User: How can an antibody grip a site that mixes greasy side chains with charged groups and exposed backbone, all of which must give up water on binding? The target is a putative Se/S carrier protein-like domain-containing protein from Bacillota.

Target sequence: MLHYLLMCRSLTYAQRASRALERIGITAIITKAPKSATGQGCSYCVKVSEKNLTRSIATLNTAGLGPTRIFLVLDDGSVQEVS

Starting antibody Fv: VH: QVQLQQSGPGLVKPSGTLSLTCAVSGASLASDYFSSWVRQSPGRGLEWIGGIFSDGETYYSPSLKSRVTMSVDQPKNQFSLHLTSVTAADTAVYYCARWNYIGSYWGQGTLVTVSS VL: DIQLTQSPSSLSVSVGDRVTITCRASQAINKFLAWYQQKPGKAPKLLLYAASNLQSGVPSRFSGSGSGTDFTLTISSLQPEDFATYYCQHGLGTYFFGGGTKVEIK

Reply: It has to cover the nonpolar surface while giving buried polar groups new partners. All structures and binding effects discussed here are computed predictions, not experimental measurements. H: and L: mark the antibody's heavy and light chains, and unprefixed residues belong to the target. Numbering runs sequentially along each chain.

User: What does L:G93Q do to the starting design?

Reply: L:Gly93, in CDR-L3, only grazes Asn61. The variant ranks lower and is dropped. No reliable complex is predicted, possibly because this loop needs glycine's flexibility or small size.

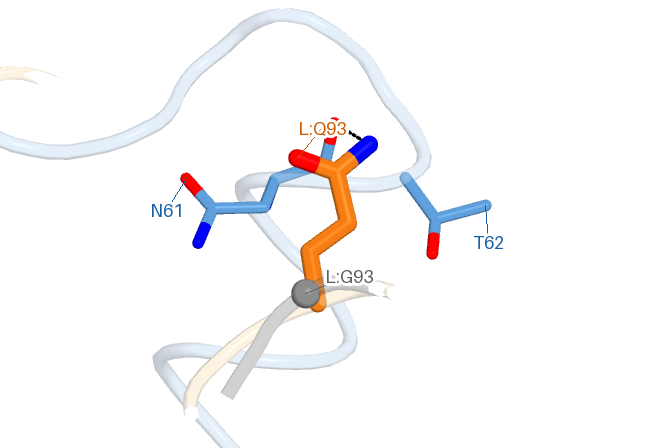
L:G93Q beside Asn61 and Thr62, with the old side chain gray, the new one orange and target residues blue. Dashes in these pictures mark polar contacts in a single prediction; the text follows the consensus of the predictions, so the two can differ.

User: What about H:Y101W, L:Y49L, L:L92N and L:G93N together?

Reply: H:Tyr101, in CDR-H3, lies against Ile57, Ile70 and Val82 and hydrogen-bonds to the Val82 backbone. In CDR-L3, L:Leu92 touches Thr54 and Ile57, and its backbone bonds to Asn61. Framework L:Tyr49 brushes Val82, as L:Gly93 does Asn61. The combination is predicted to be damaging. Its placement is uncertain, and no single replacement can be blamed.

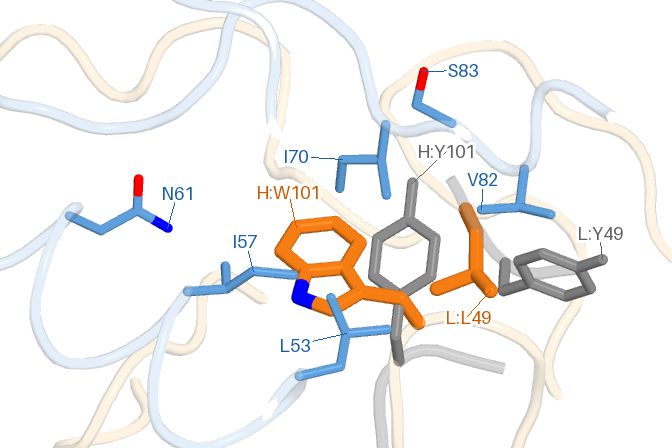
H:Y101W and L:Y49L with Ile57, Ile70, Val82 and neighbors.

User: And L:K31G?

Reply: L:Lys31, in CDR-L1, just reaches Ser83. The replacement is predicted to be tolerated, with no real gain, so it is not kept. Glycine makes no lasting contact. Elsewhere, H:Tyr101 loses Ile57, Ile70 and its bond to Val82 but gains Tyr4, while H:Phe53 gains Ala58 and L:Phe32 gains Ser83. These shifts may offset one another.

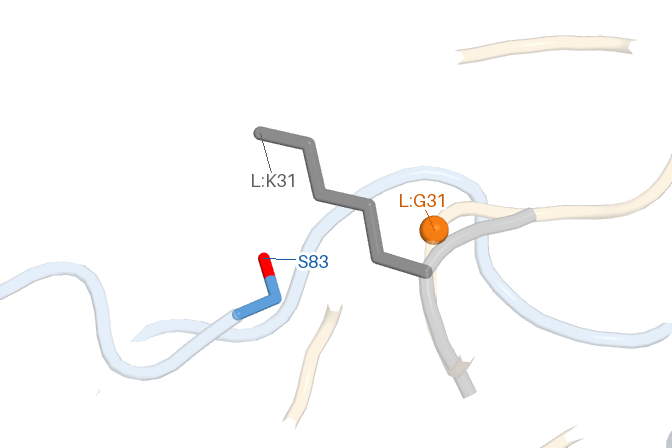
L:K31G near Ser83.

User: How does L:F32G fare?

Reply: L:Phe32, in CDR-L1, covers Ile57, Pro67 and Ile70. The variant is expected to be a weaker binder. It has no dependable bound structure, but removing the whole side chain plausibly leaves that surface without a partner.

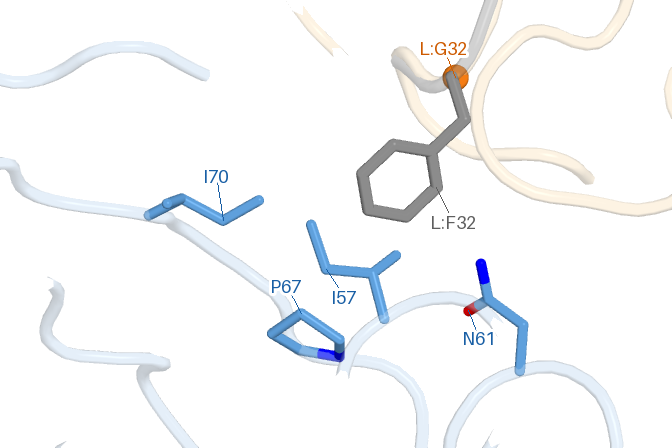
L:F32G, laid onto the earlier design's pose, with Ile57, Asn61, Pro67 and Ile70.

User: What happens with H:F34S?

Reply: H:Phe34, in CDR-H1, makes glancing contact with Thr54. Serine is inferior by the score, and the binding geometry is unresolved. A small polar residue may support the surrounding loops poorly.

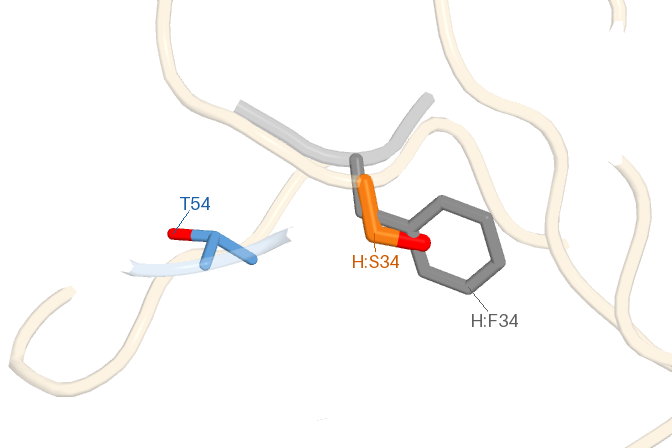
H:F34S near Thr54.

User: What happens with H:F34L?

Reply: This replaces the same ring beside Thr54. It ranks higher and becomes the best design so far. Leucine also only skims Thr54, so contacts do not explain the gain. Given the serine result, a medium-sized hydrophobic residue may fit best within the antibody.

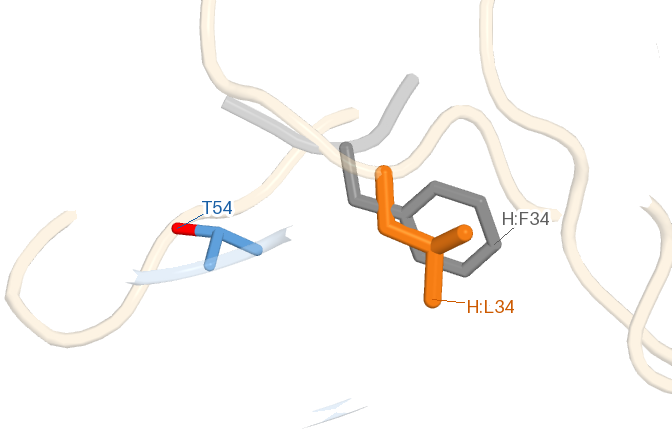
H:F34L near Thr54.

User: On that background, what does H:D32E do?

Reply: H:Asp32, in CDR-H1, nestles against Lys51, Asn52 and Thr54. It hydrogen-bonds to the backbone of Leu53 and Thr54, with further bonds to Thr54. The replacement is predicted to be severely damaging, and no trustworthy complex emerges. Aspartate probably caps the exposed backbone amides where the target helix begins, a geometry that glutamate's extra methylene would upset.

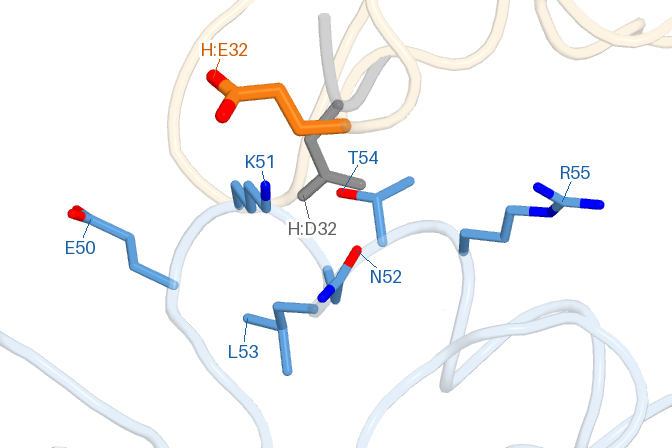
H:D32E with the target stretch from Glu50 to Arg55.

User: And L:A50S?

Reply: L:Ala50, in CDR-L2, lightly touches Val82. The variant ranks about level, so alanine stays. Serine bonds to the Val82 backbone and rests on Ser83, but that may only repay the cost of stripping water from its hydroxyl.

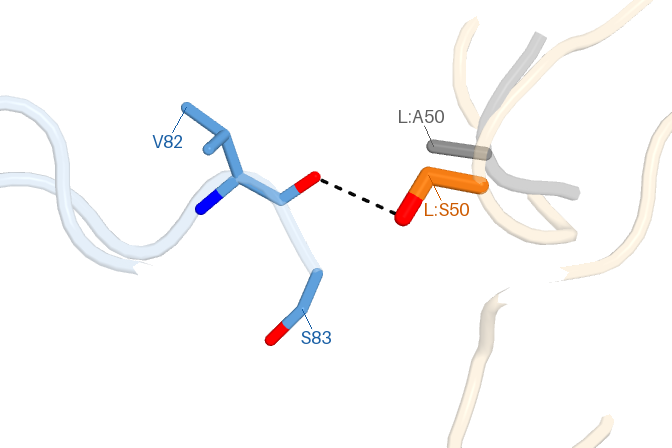
L:A50S beside Val82 and Ser83.

User: What about L:Y95H?

Reply: L:Tyr95, in CDR-L3, has no persistent target contact. The variant ranks much higher and is now the best design so far. Histidine has no persistent contact either, so the interface offers no direct explanation.

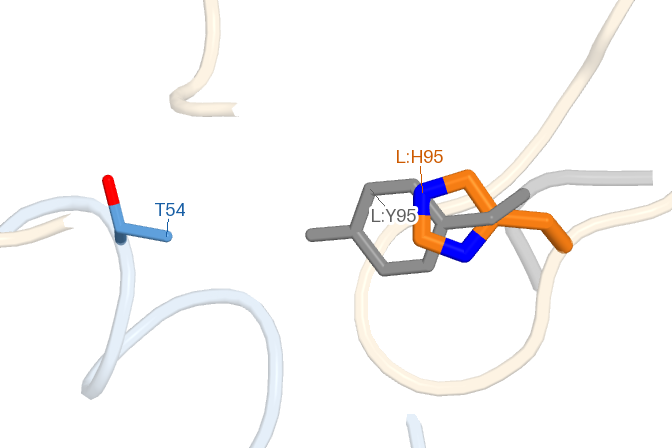
L:Y95H with Thr54.

User: How does H:Y33E compare?

Reply: H:Tyr33, in CDR-H1, also lacks a steady partner on the target. This variant is expected to be a much weaker binder. Glutamate finds no partner, and although L:Asn30 gains a bond to the Pro67 backbone, H:Tyr59 loses Ala58, and L:Lys31 and L:Phe32 lose Ser83. The tyrosine may brace the loop carrying H:Asp32.

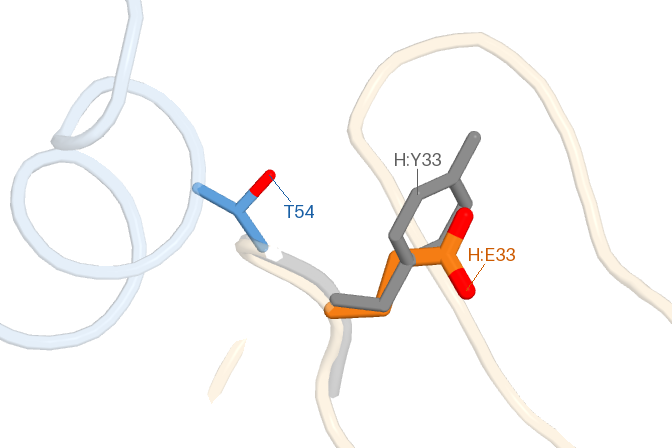
H:Y33E with Thr54.

User: Suppose H:A30G, H:E57Q, H:Y101F and L:L92F come together?

Reply: H:Ala30, in CDR-H1, makes no regular contact, while H:Glu57, in CDR-H2, leans on Arg55. H:Tyr101 meets Leu53, Ile57, Ile70 and Val82, bonding to the Val82 backbone, and L:Leu92 touches Ile57. The set ranks lower. H:Gly30 remains unengaged and H:Gln57 scarcely reaches Arg55. Both phenylalanines keep the earlier packing, but the bond to Val82 disappears with the tyrosine hydroxyl, which is one possible cause.

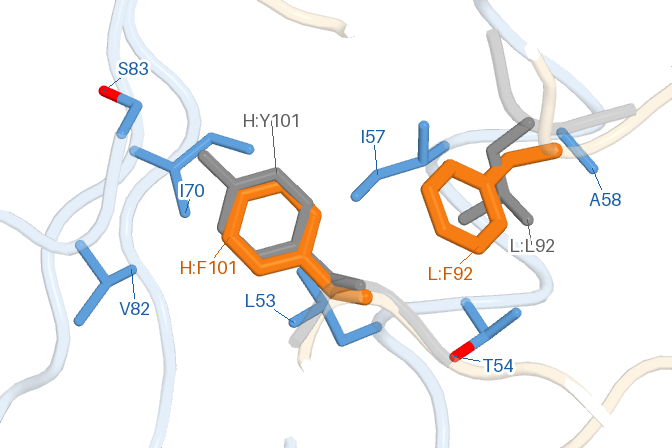
H:Y101F and L:L92F with Leu53, Ile57, Ile70, Val82 and neighbors.

User: And H:E57Q alone?

Reply: H:Glu57 again starts against Arg55. This replacement is predicted to be advantageous and joins the best design so far. Glutamine hydrogen-bonds to Arg55, and H:Tyr59 gains contact with Thr62. A well-placed neutral amide may serve better here than a charge. The preceding loss therefore probably involves the other replacements.

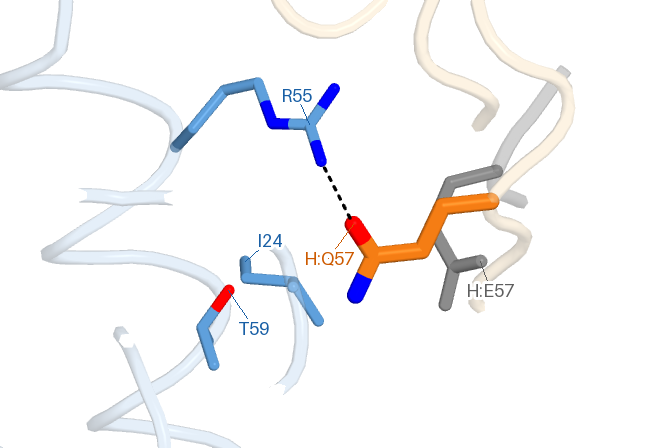
H:E57Q with Ile24, Arg55 and Thr59.

User: What does H:I102F do?

Reply: H:Ile102, in CDR-H3, has no stable hold on the target. The variant is about equal by the score and is not adopted. Phenylalanine reaches Tyr4, Leu53 and Val82, while H:Tyr59 adds Thr59 and L:Thr94 adds Asn61 and Thr62. Why this extra contact brings no benefit is unclear.

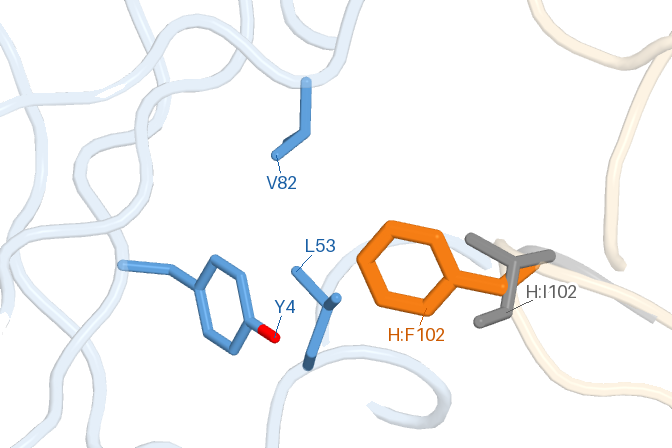
H:I102F with Tyr4, Leu53 and Val82.

User: What about H:A30G, H:L34Q, H:Y101F and L:L92F?

Reply: H:Ala30 is unengaged, H:Leu34 grazes Thr54, and H:Tyr101 holds its hydrophobic patch and bond to Val82. L:Leu92 touches Thr54 and Ile57 and bonds through its backbone to Asn61. The variant is inferior by the score.

Neither H:Gly30 nor H:Gln34 holds the target. H:Phe101 keeps the patch and adds Ser83 and a backbone bond to Thr54, but loses the Val82 bond. L:Phe92 lies on Ile57 and Ala58 without the Asn61 bond. Among other shifts, H:Gln57 switches its bond from Arg55 to Thr59, and L:Asn53 bonds to the Val82 backbone. The lost bonds or the polarity of H:Gln34 could contribute.

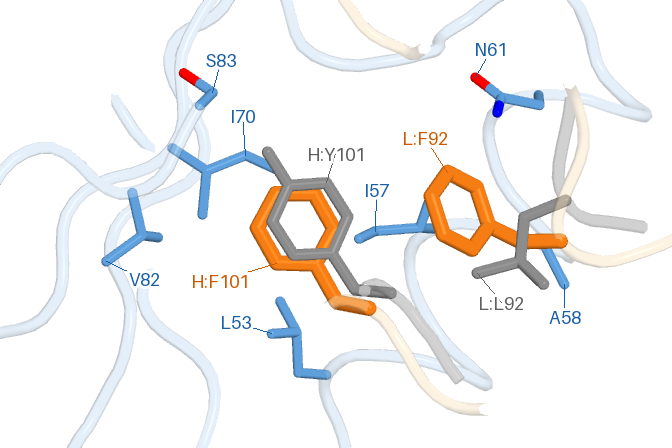
H:Y101F and L:L92F with Ile57, Ala58, Asn61, Val82 and neighbors.

User: How does L:N30L fare?

Reply: L:Asn30, in CDR-L1, sits at the edge of Pro67 and Thr68. Leucine ranks far lower. It settles on Thr68, but L:Phe32 loses Thr68 and Ser83, and H:Tyr59 loses Thr62. A greasy side chain may suit this target loop poorly and displace its neighbors.

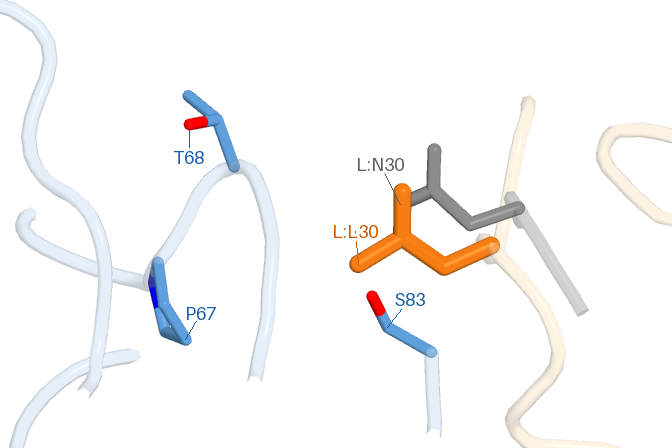
L:N30L with Pro67, Thr68 and Ser83, the old binder laid onto the new pose.

User: And H:Y101Q?

Reply: H:Tyr101 spans Leu53, Ile57, Ile70 and Val82 and bonds to the Val82 backbone. The replacement is predicted to be highly damaging, leaving no convincing bound arrangement. Glutamine can form hydrogen bonds, but presumably cannot cover this patch as a ring does.

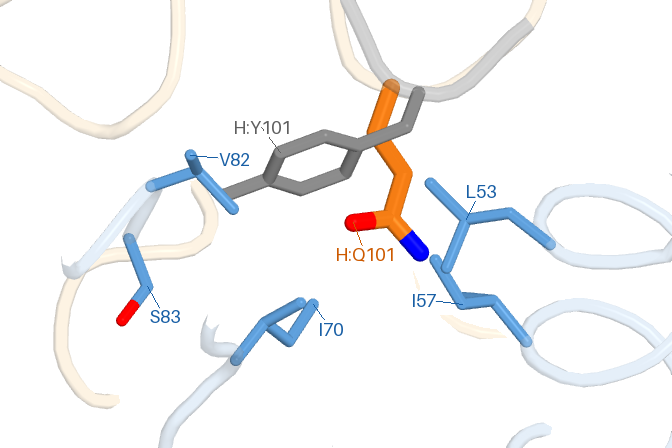
H:Y101Q, laid onto the earlier design's pose, with Leu53, Ile57, Ile70, Val82 and Ser83.

User: What comes of H:D55T, H:I102F, L:F32Q and L:H95I?

Reply: H:Asp55, in CDR-H2, forms a salt bridge with Arg55, and L:Phe32 contacts Pro67, Thr68, Ile70 and Ser83. H:Ile102 and L:His95 have no steady partners. The variant is expected to be a stronger binder and becomes the best design so far.

H:Thr55 rests against Arg55, H:Phe102 covers Tyr4, Leu53 and Val82, and L:Gln32 bonds to Asn61, while L:Ile95 stays unengaged. H:Gln57 adds packing on Arg55 and a bond to Thr59, and the H:Tyr101 backbone bonds to Thr54, though L:Leu92 loses its Asn61 bond. H:I102F alone is neutral, so the gain seems to need at least one of its companions.

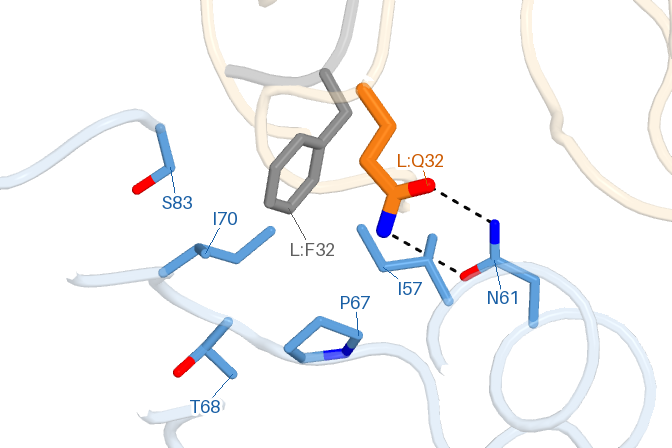
L:F32Q with Asn61, Pro67, Thr68, Ile70 and neighbors.

User: What comes of H:T55V, H:N100D, H:Y101I and H:F102Y?

Reply: H:Thr55 touches Arg55, and H:Asn100, in CDR-H3, touches Thr54. H:Tyr101 and H:Phe102 together cover Tyr4, Leu53, Ile57, Ile70 and Val82. The variant is far inferior by the score and cannot be placed reliably. Losing the tyrosine is a reasonable suspect given H:Y101Q, but its effect is not isolated here.

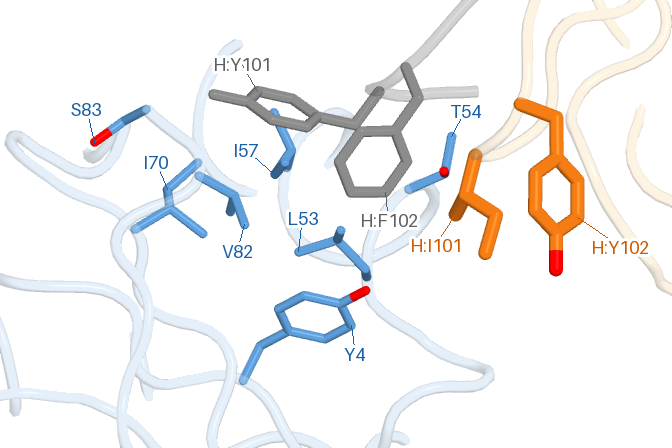
H:Y101I and H:F102Y with Tyr4, Leu53, Ile57, Val82 and neighbors.

User: Which design is best overall?

Reply: It carries H:F34L, H:D55T, H:E57Q, H:I102F, L:F32Q and L:Y95I relative to the start. It ranks far higher than the starting design, and its interface is predicted with confidence.

Its sequence: VH: QVQLQQSGPGLVKPSGTLSLTCAVSGASLASDYLSSWVRQSPGRGLEWIGGIFSTGQTYYSPSLKSRVTMSVDQPKNQFSLHLTSVTAADTAVYYCARWNYFGSYWGQGTLVTVSS VL: DIQLTQSPSSLSVSVGDRVTITCRASQAINKQLAWYQQKPGKAPKLLLYAASNLQSGVPSRFSGSGSGTDFTLTISSLQPEDFATYYCQHGLGTIFFGGGTKVEIK

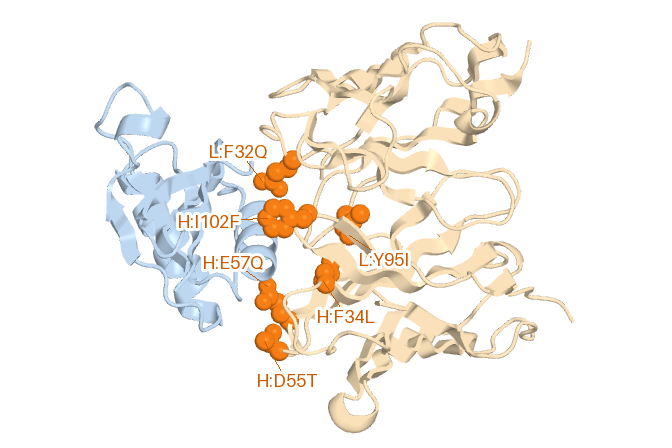
The whole final complex, with the target pale blue, the binder pale orange and side chains that differ from the start as orange spheres.

User: So what does this target want from a binder?

Reply: The predictions favor two anchors. One is the short carboxylate of H:Asp32, against the backbone from Leu53 to Arg55. The other is H:Tyr101, with its ring on Leu53, Ile57, Ile70 and Val82 and its hydroxyl at the Val82 backbone.

Around these, they favor a neutral amide at H:Gln57, facing Arg55 and Thr59, and a medium-sized hydrophobic side chain at H:Leu34. H:Phe53, H:Tyr59 and L:Leu92 line the helix. H:Thr55, H:Phe102, L:Gln32 and L:Ile95 are favored only as a group, which suggests that neither the Arg55 salt bridge nor the ring of L:Phe32 is essential.

The predictions disfavor lengthening H:Asp32, removing the ring of H:Tyr101, swapping H:Tyr33 for glutamate or L:Asn30 for leucine, making H:Leu34 polar, enlarging L:Gly93, and reducing L:Phe32 to glycine. Added contacts alone do not ensure a higher rank, and residues that hardly meet the target can matter greatly.